Q: The target is a HEAT repeat domain-containing protein from Providencia, possibly a single domain of it: MDKVIVGMLTKLTFRVNDEIKIAAISALGDFKATIEYNDAIIRIIDLCQDPNKEVAVSAINTLSKLSIYFLHSSLPKH

The starting binder is an antibody Fv: VH: EVQLEESGGGLVTPGGSLRLSCAASGYSITLSVMSWVRQTPEKRLEWVAFIIVIIDVSSYPDTVKGRFTISRDDAKNTLYLQMSSLQSEDTAMYYCTRDMAPDRNYWGRGTTLTVSS VL: QAVVTQESALTTSPGETVTLTCRSSTGAVTDGGFANWVQEKPDHLFTGLIGAMGNRFAGVPVRFSGSLIGGKAALTITGAQTEDEAIYFCALSHKLRWVFGGGTKLTVL

A model of the two together, with the target as the first chain:
């Protein structure tokens, strides 16, 4: 279930409509399971450099939330 | 435009240590996700390290955990793989990769590590 | 630990359609599953073909497509060419880990 949900949200970040993009980015940041999926993390990192400023800011905010989830997770760290 | 160049491979005796380097150009490694992947003499690909550079989160398979450490120097735009307690099973061609950029998955040309007595 | 399984070898002819598959030991590959495809040509030349969304990377010929078929990830080459003779790896990811399949050697005769 989480894999399907995270995958669908990640796909929505590729939509042309920036409002849909931003909503999907924000939702990925609100979903703790996102840190378990490499492709979702990679996409968020890439979106931090999006030419649309509002998309980039949304991705940076989501990255900040994901970093907090990593601190409290059992997943590998450095 | 994006290029990855590995270096530092060579011949090491079992138990030895070696550091691989991956010089990146055409982008900043700081806002990237990067990996080290090796191809064994049997032509199998094995992932050996993963890093989310900006938040300094890394991951390793159990086969190398505790022996390999991925790191970077942001000023030199260079990724490293510090390897210790090397064994014959670590013999491979080592590649650095920039994982899944939207327009291209980038691989270096590789550097060879041979672990032999 | 997940095992990713691919056909060891396939043979095709120029102009034919061939499908390579990629299967995980831990369950079906679904739309939420991130299968990536990489081509290895002689002299250790690795080229990414297909990303997690089934997207072709820039410069990849349109004859390459990624899909999901019966719980497996699939790479289809529609109208194979002699230069498509190569080894094709799939990669699956989960929890900051990558697992590669054993690779499929495609021969085009």
């Amino acid at each position: 279930m989480d894999k399907v949900i995270v995958g669908m949200l990640t796909k929505l970040t590729f939509r042309v409509n920036d409002e849909i993009k931003i909503a999907a980015i924000s939702a990925l940041g609100d979903f703790k399971a996102t840190i378990e999926y490499n492709d979702a993390i990679i996409r968020i990192i890439d979106l931090c450099q999006d030419p649309n400023k509002e998309v980039a800011v949304s991705a940076i905010n989501t990255l900040s939330k994901l970093s907090i989830y990593f601190l409290h997770s059992s997943l590998p760290k450095h | 435009e994006v290029q990855l160049e590995e270096s530092g491979g060579g011949l090491v005796t079992p138990g030895g240590s070696l550091r691989l380097s991956c010089a990146a150009s055409g982008y900043s490694i700081t806002l990237s996700v990067m990996s080290w992947v090796r191809q064994t003499p049997e032509k199998r690909l094995e992932w050996v390290a993963f890093i989310i550079v900006i938040i300094d989160v890394s991951s390793y398979p159990d086969t190398v955990k505790g022996r390999f450490t991925i790191s970077r120097d942001d000023a030199k735009n260079t990724l490293y793989l510090q390897m210790s307690s090397l064994q014959s099973e670590d013999t491979a061609m080592y590649y650095c990769t920039r994982d899944m950029a939207p327009d291209r998955n980038y691989w270096g040309r590789g550097t060879t590590l041979t672990v032999s007595s | 630990q997940a095992v990713v399984t691919q056909e060891s070898a396939l043979t095709t002819s120029p102009g034919e359609t061939v499908t390579l598959t990629c299967r995980s030991s831990t369950g079906a590959v679904t739309d939420g599953g991130f299968a990536n495809w990489v081509q290895e040509k002689p002299d250790h030349l690795f080229t990414g073909l297909i990303g997690a969304m089934g997207n072709r990377f820039a410069g990849v010929p349109v004859r390459f497509s990624g899909s999901l078929i019966g719980g497996k990830a699939a790479l289809t080459i529609t109208g194979a060419q002699t230069e498509d003779e190569a080894i094709y790896f799939c990669a699956l990811s989960h929890k900051l880990r990558w697992v590669f399949g054993g690779g499929t050697k495609l021969t085009v005769l």

Where do they meet?

A: All structures and binding changes here come from computational modelling of interfaces, not from measurement. HC and LC mark the binder's heavy and light chains, each numbered sequentially; unmarked residues are the target's.

The site is mostly helical. HC loops cover hydrophobic I41, I42, I45 and F70. LC CDR3 follows E36, Y37 and N38, while LC CDR2 meets T10, K11, F14 and D39.

Q: How does LC G32->S/L96->F fare?

A: It ranks lower than the start, which remains the baseline. LC L96 lies against F70 and hydrogen-bonds to N38 through its backbone. Phenylalanine may crowd that spot, but the candidate has no reliable structure to show which swap matters.

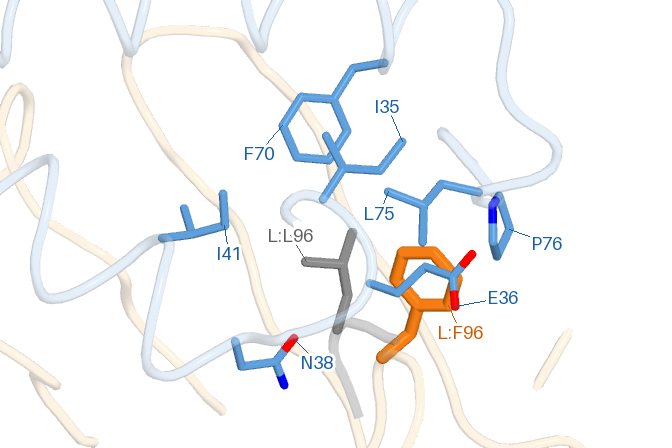
LC L96->F near target N38, F70 and L75, with the old side chain gray, the new one orange and target residues blue. Each close-up shows one of several predicted models, with close polar atoms joined by dashes; the text follows the consensus of the predictions, so the two can differ.

Q: What about HC D56->G/S58->T?

A: The ranking is essentially unchanged, so neither is kept. Both CDR2 positions only graze the loop from P76 to H78, before and after.

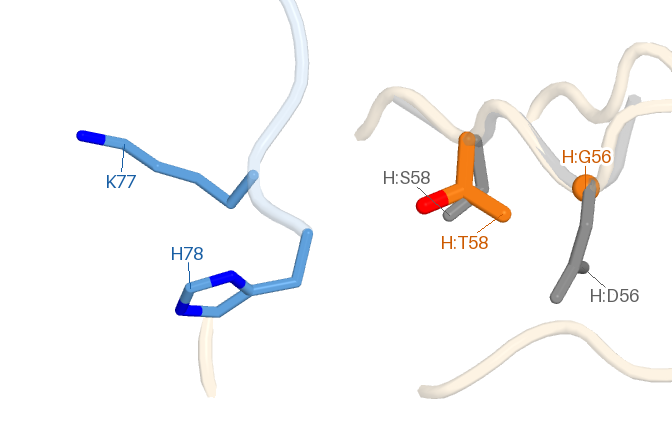
HC D56->G/S58->T beside target K77 and H78.

Q: And LC D31->S/S93->N?

A: The calculation strongly disfavors it. In the baseline, LC S93 rests against N38 and LC D31 brushes K11. The candidate cannot be placed with confidence, leaving the cause unclear.

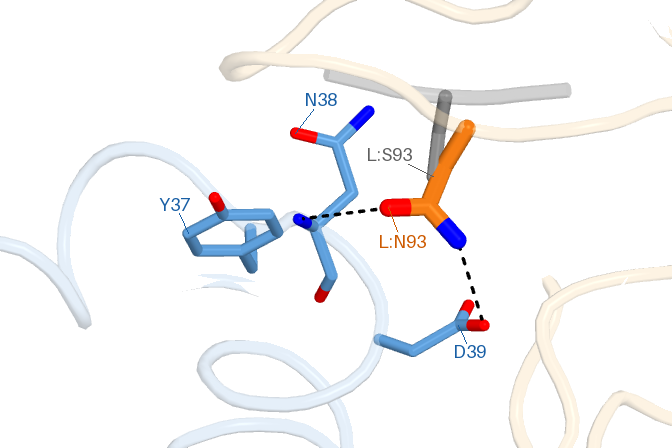
LC S93->N with target Y37, N38 and D39.

Q: What does HC D99->H do?

A: It is expected to help, and becomes the baseline. Both residues contact I42, so the gain may come from removing a negative charge beside a hydrophobic side chain. Elsewhere, HC V57 picks up K77, LC F34 reaches Y37, and LC L96 meets L75.

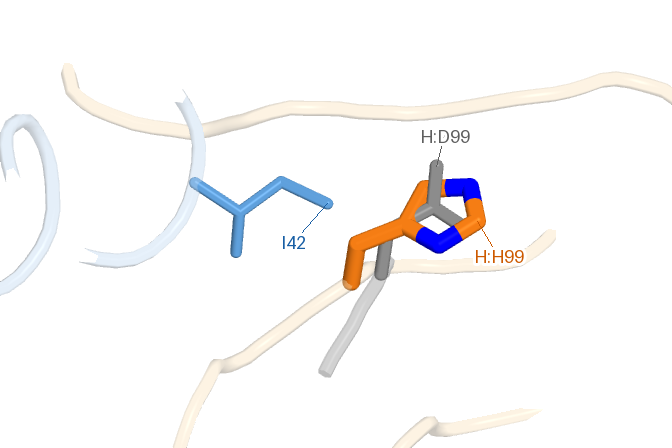
HC D99->H beside target I42.

Q: How about HC I54->V/LC R97->L?

A: This is a poorer predicted binder and is dropped. HC position 54 stays in light contact, and LC position 97 keeps its backbone bond to N38. The cost may be indirect: LC H94 loses Y37, LC L96 loses L75, and HC V57 loses K77.

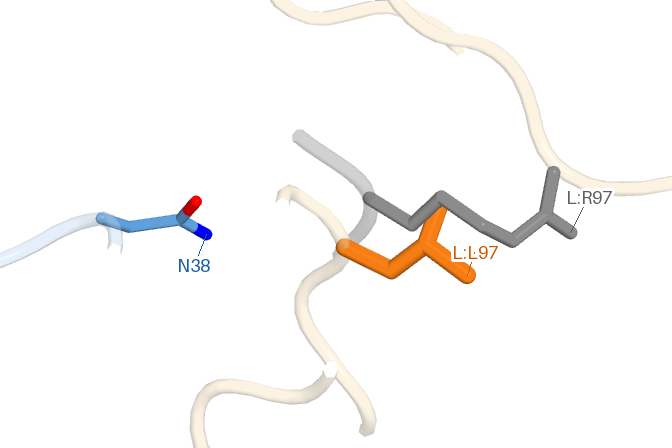
LC R97->L next to target N38.

Q: What happens with LC F34->I?

A: The predicted effect is neutral, and the baseline stands. The ring touches Y37 and D39, whereas isoleucine only skims D39, suggesting those contacts are dispensable.

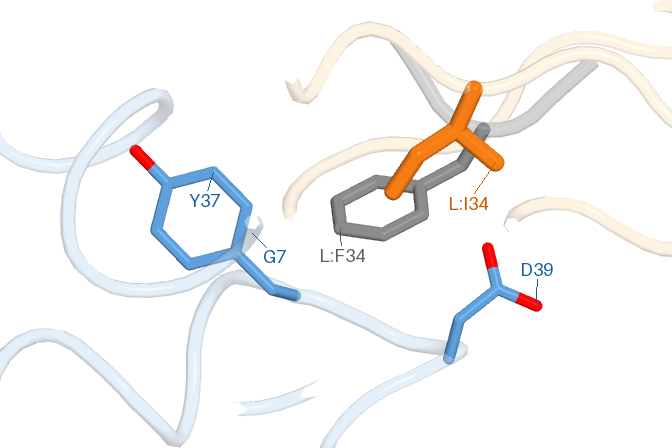
LC F34->I with target G7, Y37 and D39.

Q: And HC I54->F/LC L96->V?

A: It ranks far lower. HC F54 settles against L63, but the shorter LC V96 gives up F70 and L75 while retaining its backbone bond to N38. Losing that hydrophobic cover is a plausible cause, though the swaps are not separated and other contacts shift too.

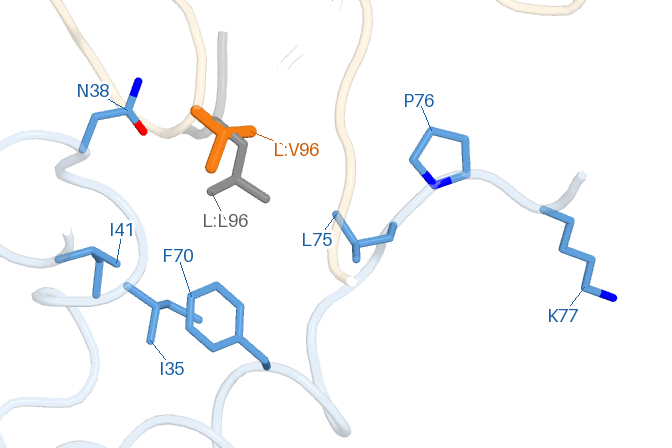
LC L96->V among target N38, I41, F70 and L75.

Q: What about HC V33->I/LC D31->P?

A: The predicted effect is strongly negative. HC I33 adds I41 and I45 to the I42 contact, but the salt bridge that LC D31 makes with K11 in this baseline disappears. Proline may also distort the loop, or isoleucine may crowd the helix.

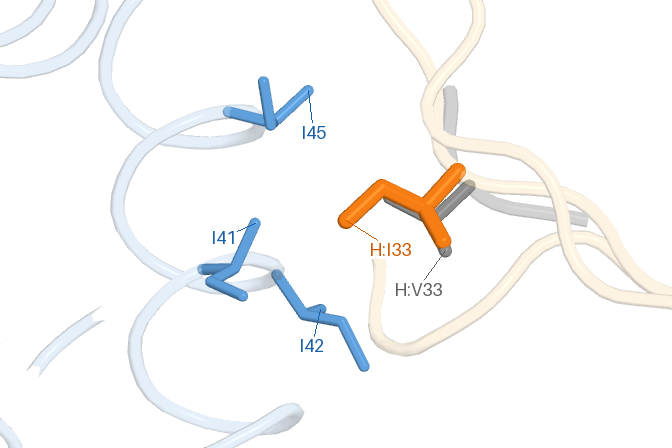
HC V33->I with target I41, I42 and I45.

Q: How does HC V57->F/P102->R compare?

A: It comes out about level and is not adopted. HC F57 keeps F70 and trades K77 for L75 and P76. HC R102 loses proline's contact with F14 and brings a positive charge near R43, so gains and costs may cancel. The bridge from LC D31 to K11 also goes, suggesting it is not essential by itself.

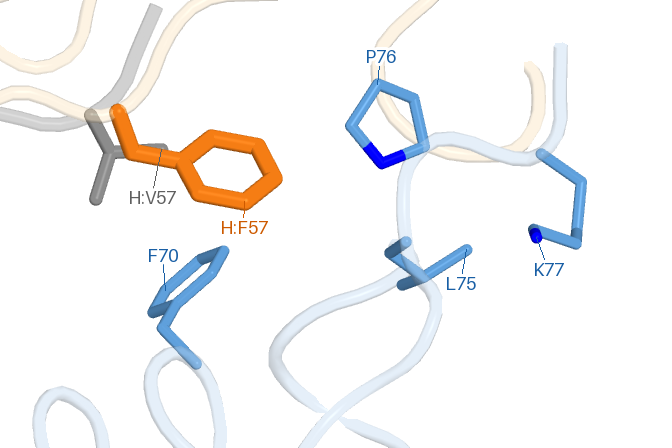
HC V57->F near target F70, L75, P76 and K77.

Q: And HC I55->L/LC R97->Q?

A: The calculation favors it, and both swaps enter the baseline. HC L55 keeps S67 and F70 and also reaches L63, so leucine's branching may suit this patch better. LC Q97 preserves the backbone bond to N38 while shedding a charge. Either could contribute.

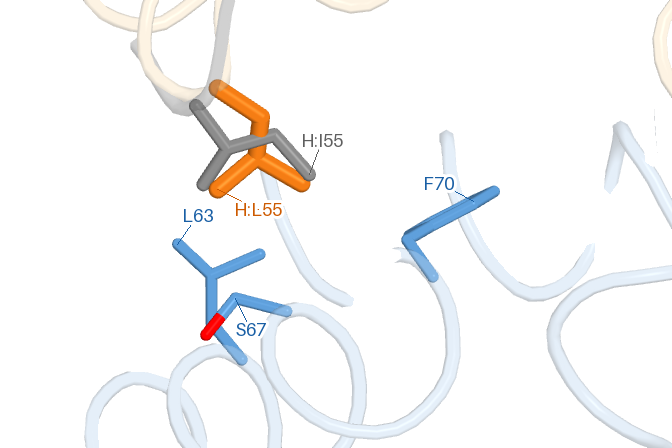
HC I55->L with target L63, S67 and F70.

Q: What comes of HC L55->N/LC G32->D?

A: It is expected to hurt considerably. Polar HC N55 makes only glancing contact with L63, S67 and F70. LC D32 gains a salt bridge to K3, which apparently cannot offset the lost hydrophobic packing, although replacing glycine may carry its own cost.

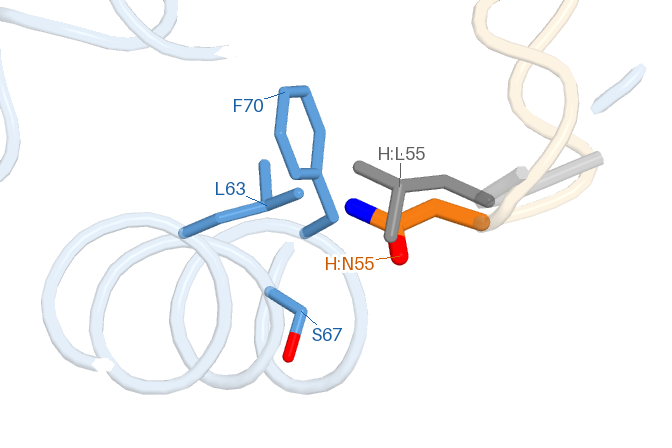
HC L55->N with target L63, S67 and F70.

Q: How about HC M100->G/LC N55->E?

A: This candidate ranks higher and becomes the baseline. The direct contacts explain little: HC position 100 still grazes I42 and D46, and LC position 55 still meets F14. However, HC R104 now touches Q49 and hydrogen-bonds to the D46 backbone, perhaps because glycine lets the loop resettle.

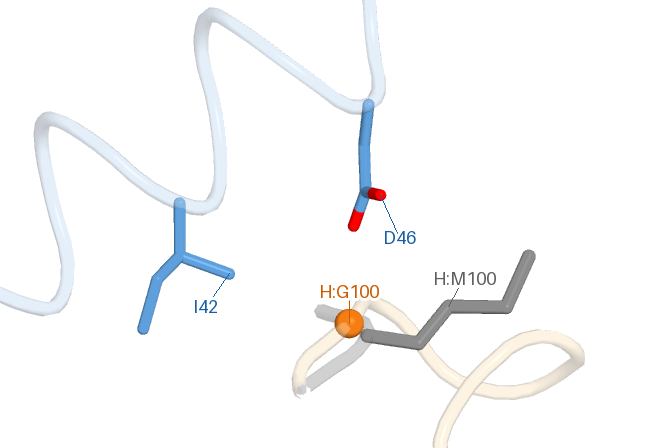
HC M100->G beside target I42 and D46.

Q: What about LC M53->F/S93->G/H94->Y?

A: It is a better predicted binder, and all three swaps carry forward. LC F53 retains T10, K11 and F14 and extends to G7 and D39. LC Y94 keeps Y37 and adds a hydrogen bond to E36. LC G93 gives up contact with N38 and a hydrogen bond to D39, and HC R104 lets go of D46 and Q49. Broader aromatic coverage may outweigh those losses, but no swap is isolated.

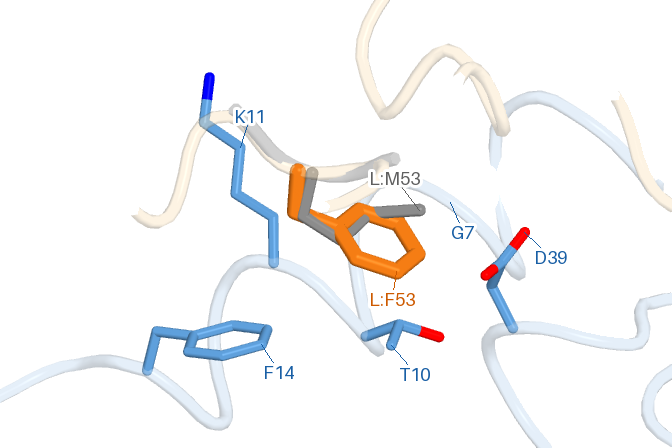
LC M53->F among target G7, T10, K11, F14 and D39.

Q: And HC V57->I/S58->T?

A: The ranking hardly moves, so the baseline stays. HC I57 holds F70 but not K77, and HC T58 loses a backbone hydrogen bond with H78, suggesting the target's tail matters little. HC L55 also slips off L63 without a net penalty.

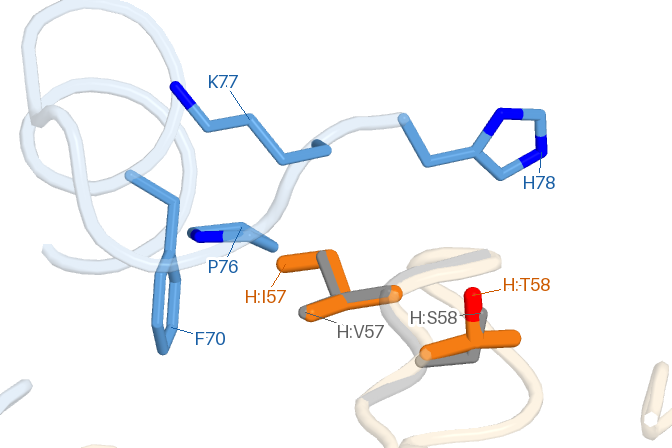
HC V57->I/S58->T near target F70, P76, K77 and H78.

Q: What does LC T30->Y/Y94->E do?

A: It is neither favored nor disfavored, and is not kept. LC Y30 gains contact with V4. LC E94 stays against Y37 and exchanges the E36 hydrogen bond for a salt bridge to K3, possibly an even trade.

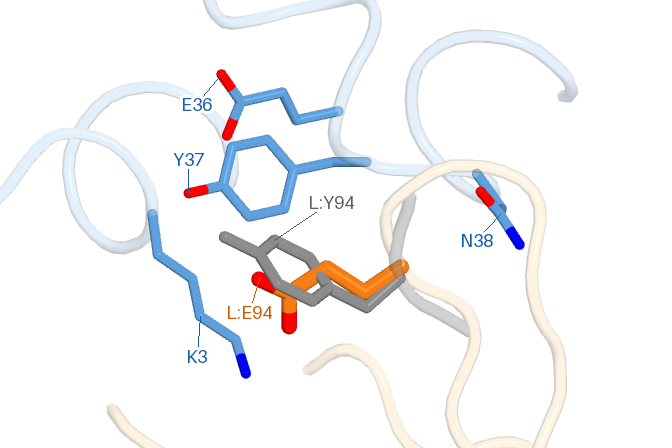
LC Y94->E with target K3, E36, Y37 and N38.

Q: Which design is best overall?

A: The one carrying HC I55->L/D99->H/M100->G and LC M53->F/N55->E/S93->G/H94->Y/R97->Q. It ranks far higher than the start, and its interface is predicted with confidence.

Its sequence is: VH: EVQLEESGGGLVTPGGSLRLSCAASGYSITLSVMSWVRQTPEKRLEWVAFIIVILDVSSYPDTVKGRFTISRDDAKNTLYLQMSSLQSEDTAMYYCTRHGAPDRNYWGRGTTLTVSS VL: QAVVTQESALTTSPGETVTLTCRSSTGAVTDGGFANWVQEKPDHLFTGLIGAFGERFAGVPVRFSGSLIGGKAALTITGAQTEDEAIYFCALGYKLQWVFGGGTKLTVL

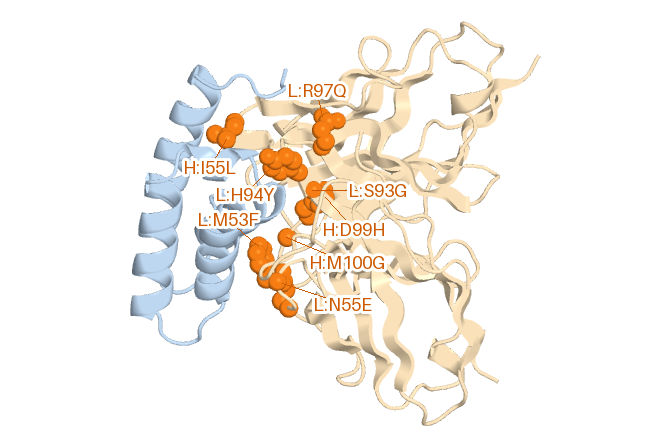
The whole final complex, with the target pale blue, the binder pale orange and side chains that differ from the start as orange spheres.

Q: What does this target want from a binder?

A: The predictions favor hydrophobic cover around F70, from leucines at HC 55 and LC 96 alongside HC I52 and V57. Over I42, they favor retaining HC V33 and having histidine rather than aspartate at HC 99, the only gain traced to a single swap. Backbone hydrogen bonds from LC 95 to 97 hold E36 and N38.

Within combined swaps, they favor phenylalanine at LC 53 against the helix bearing F14, glycine at HC 100, and tyrosine at LC 94, where glutamate also appears tolerable. Contacts with K77 and H78 seem optional.

The changes to avoid, judging from paired swaps, are a polar residue at HC 55, a smaller or bulkier one at LC 96, and replacing LC D31 or G32. An added salt bridge at the edge is not expected to rescue lost hydrophobic contact in the middle.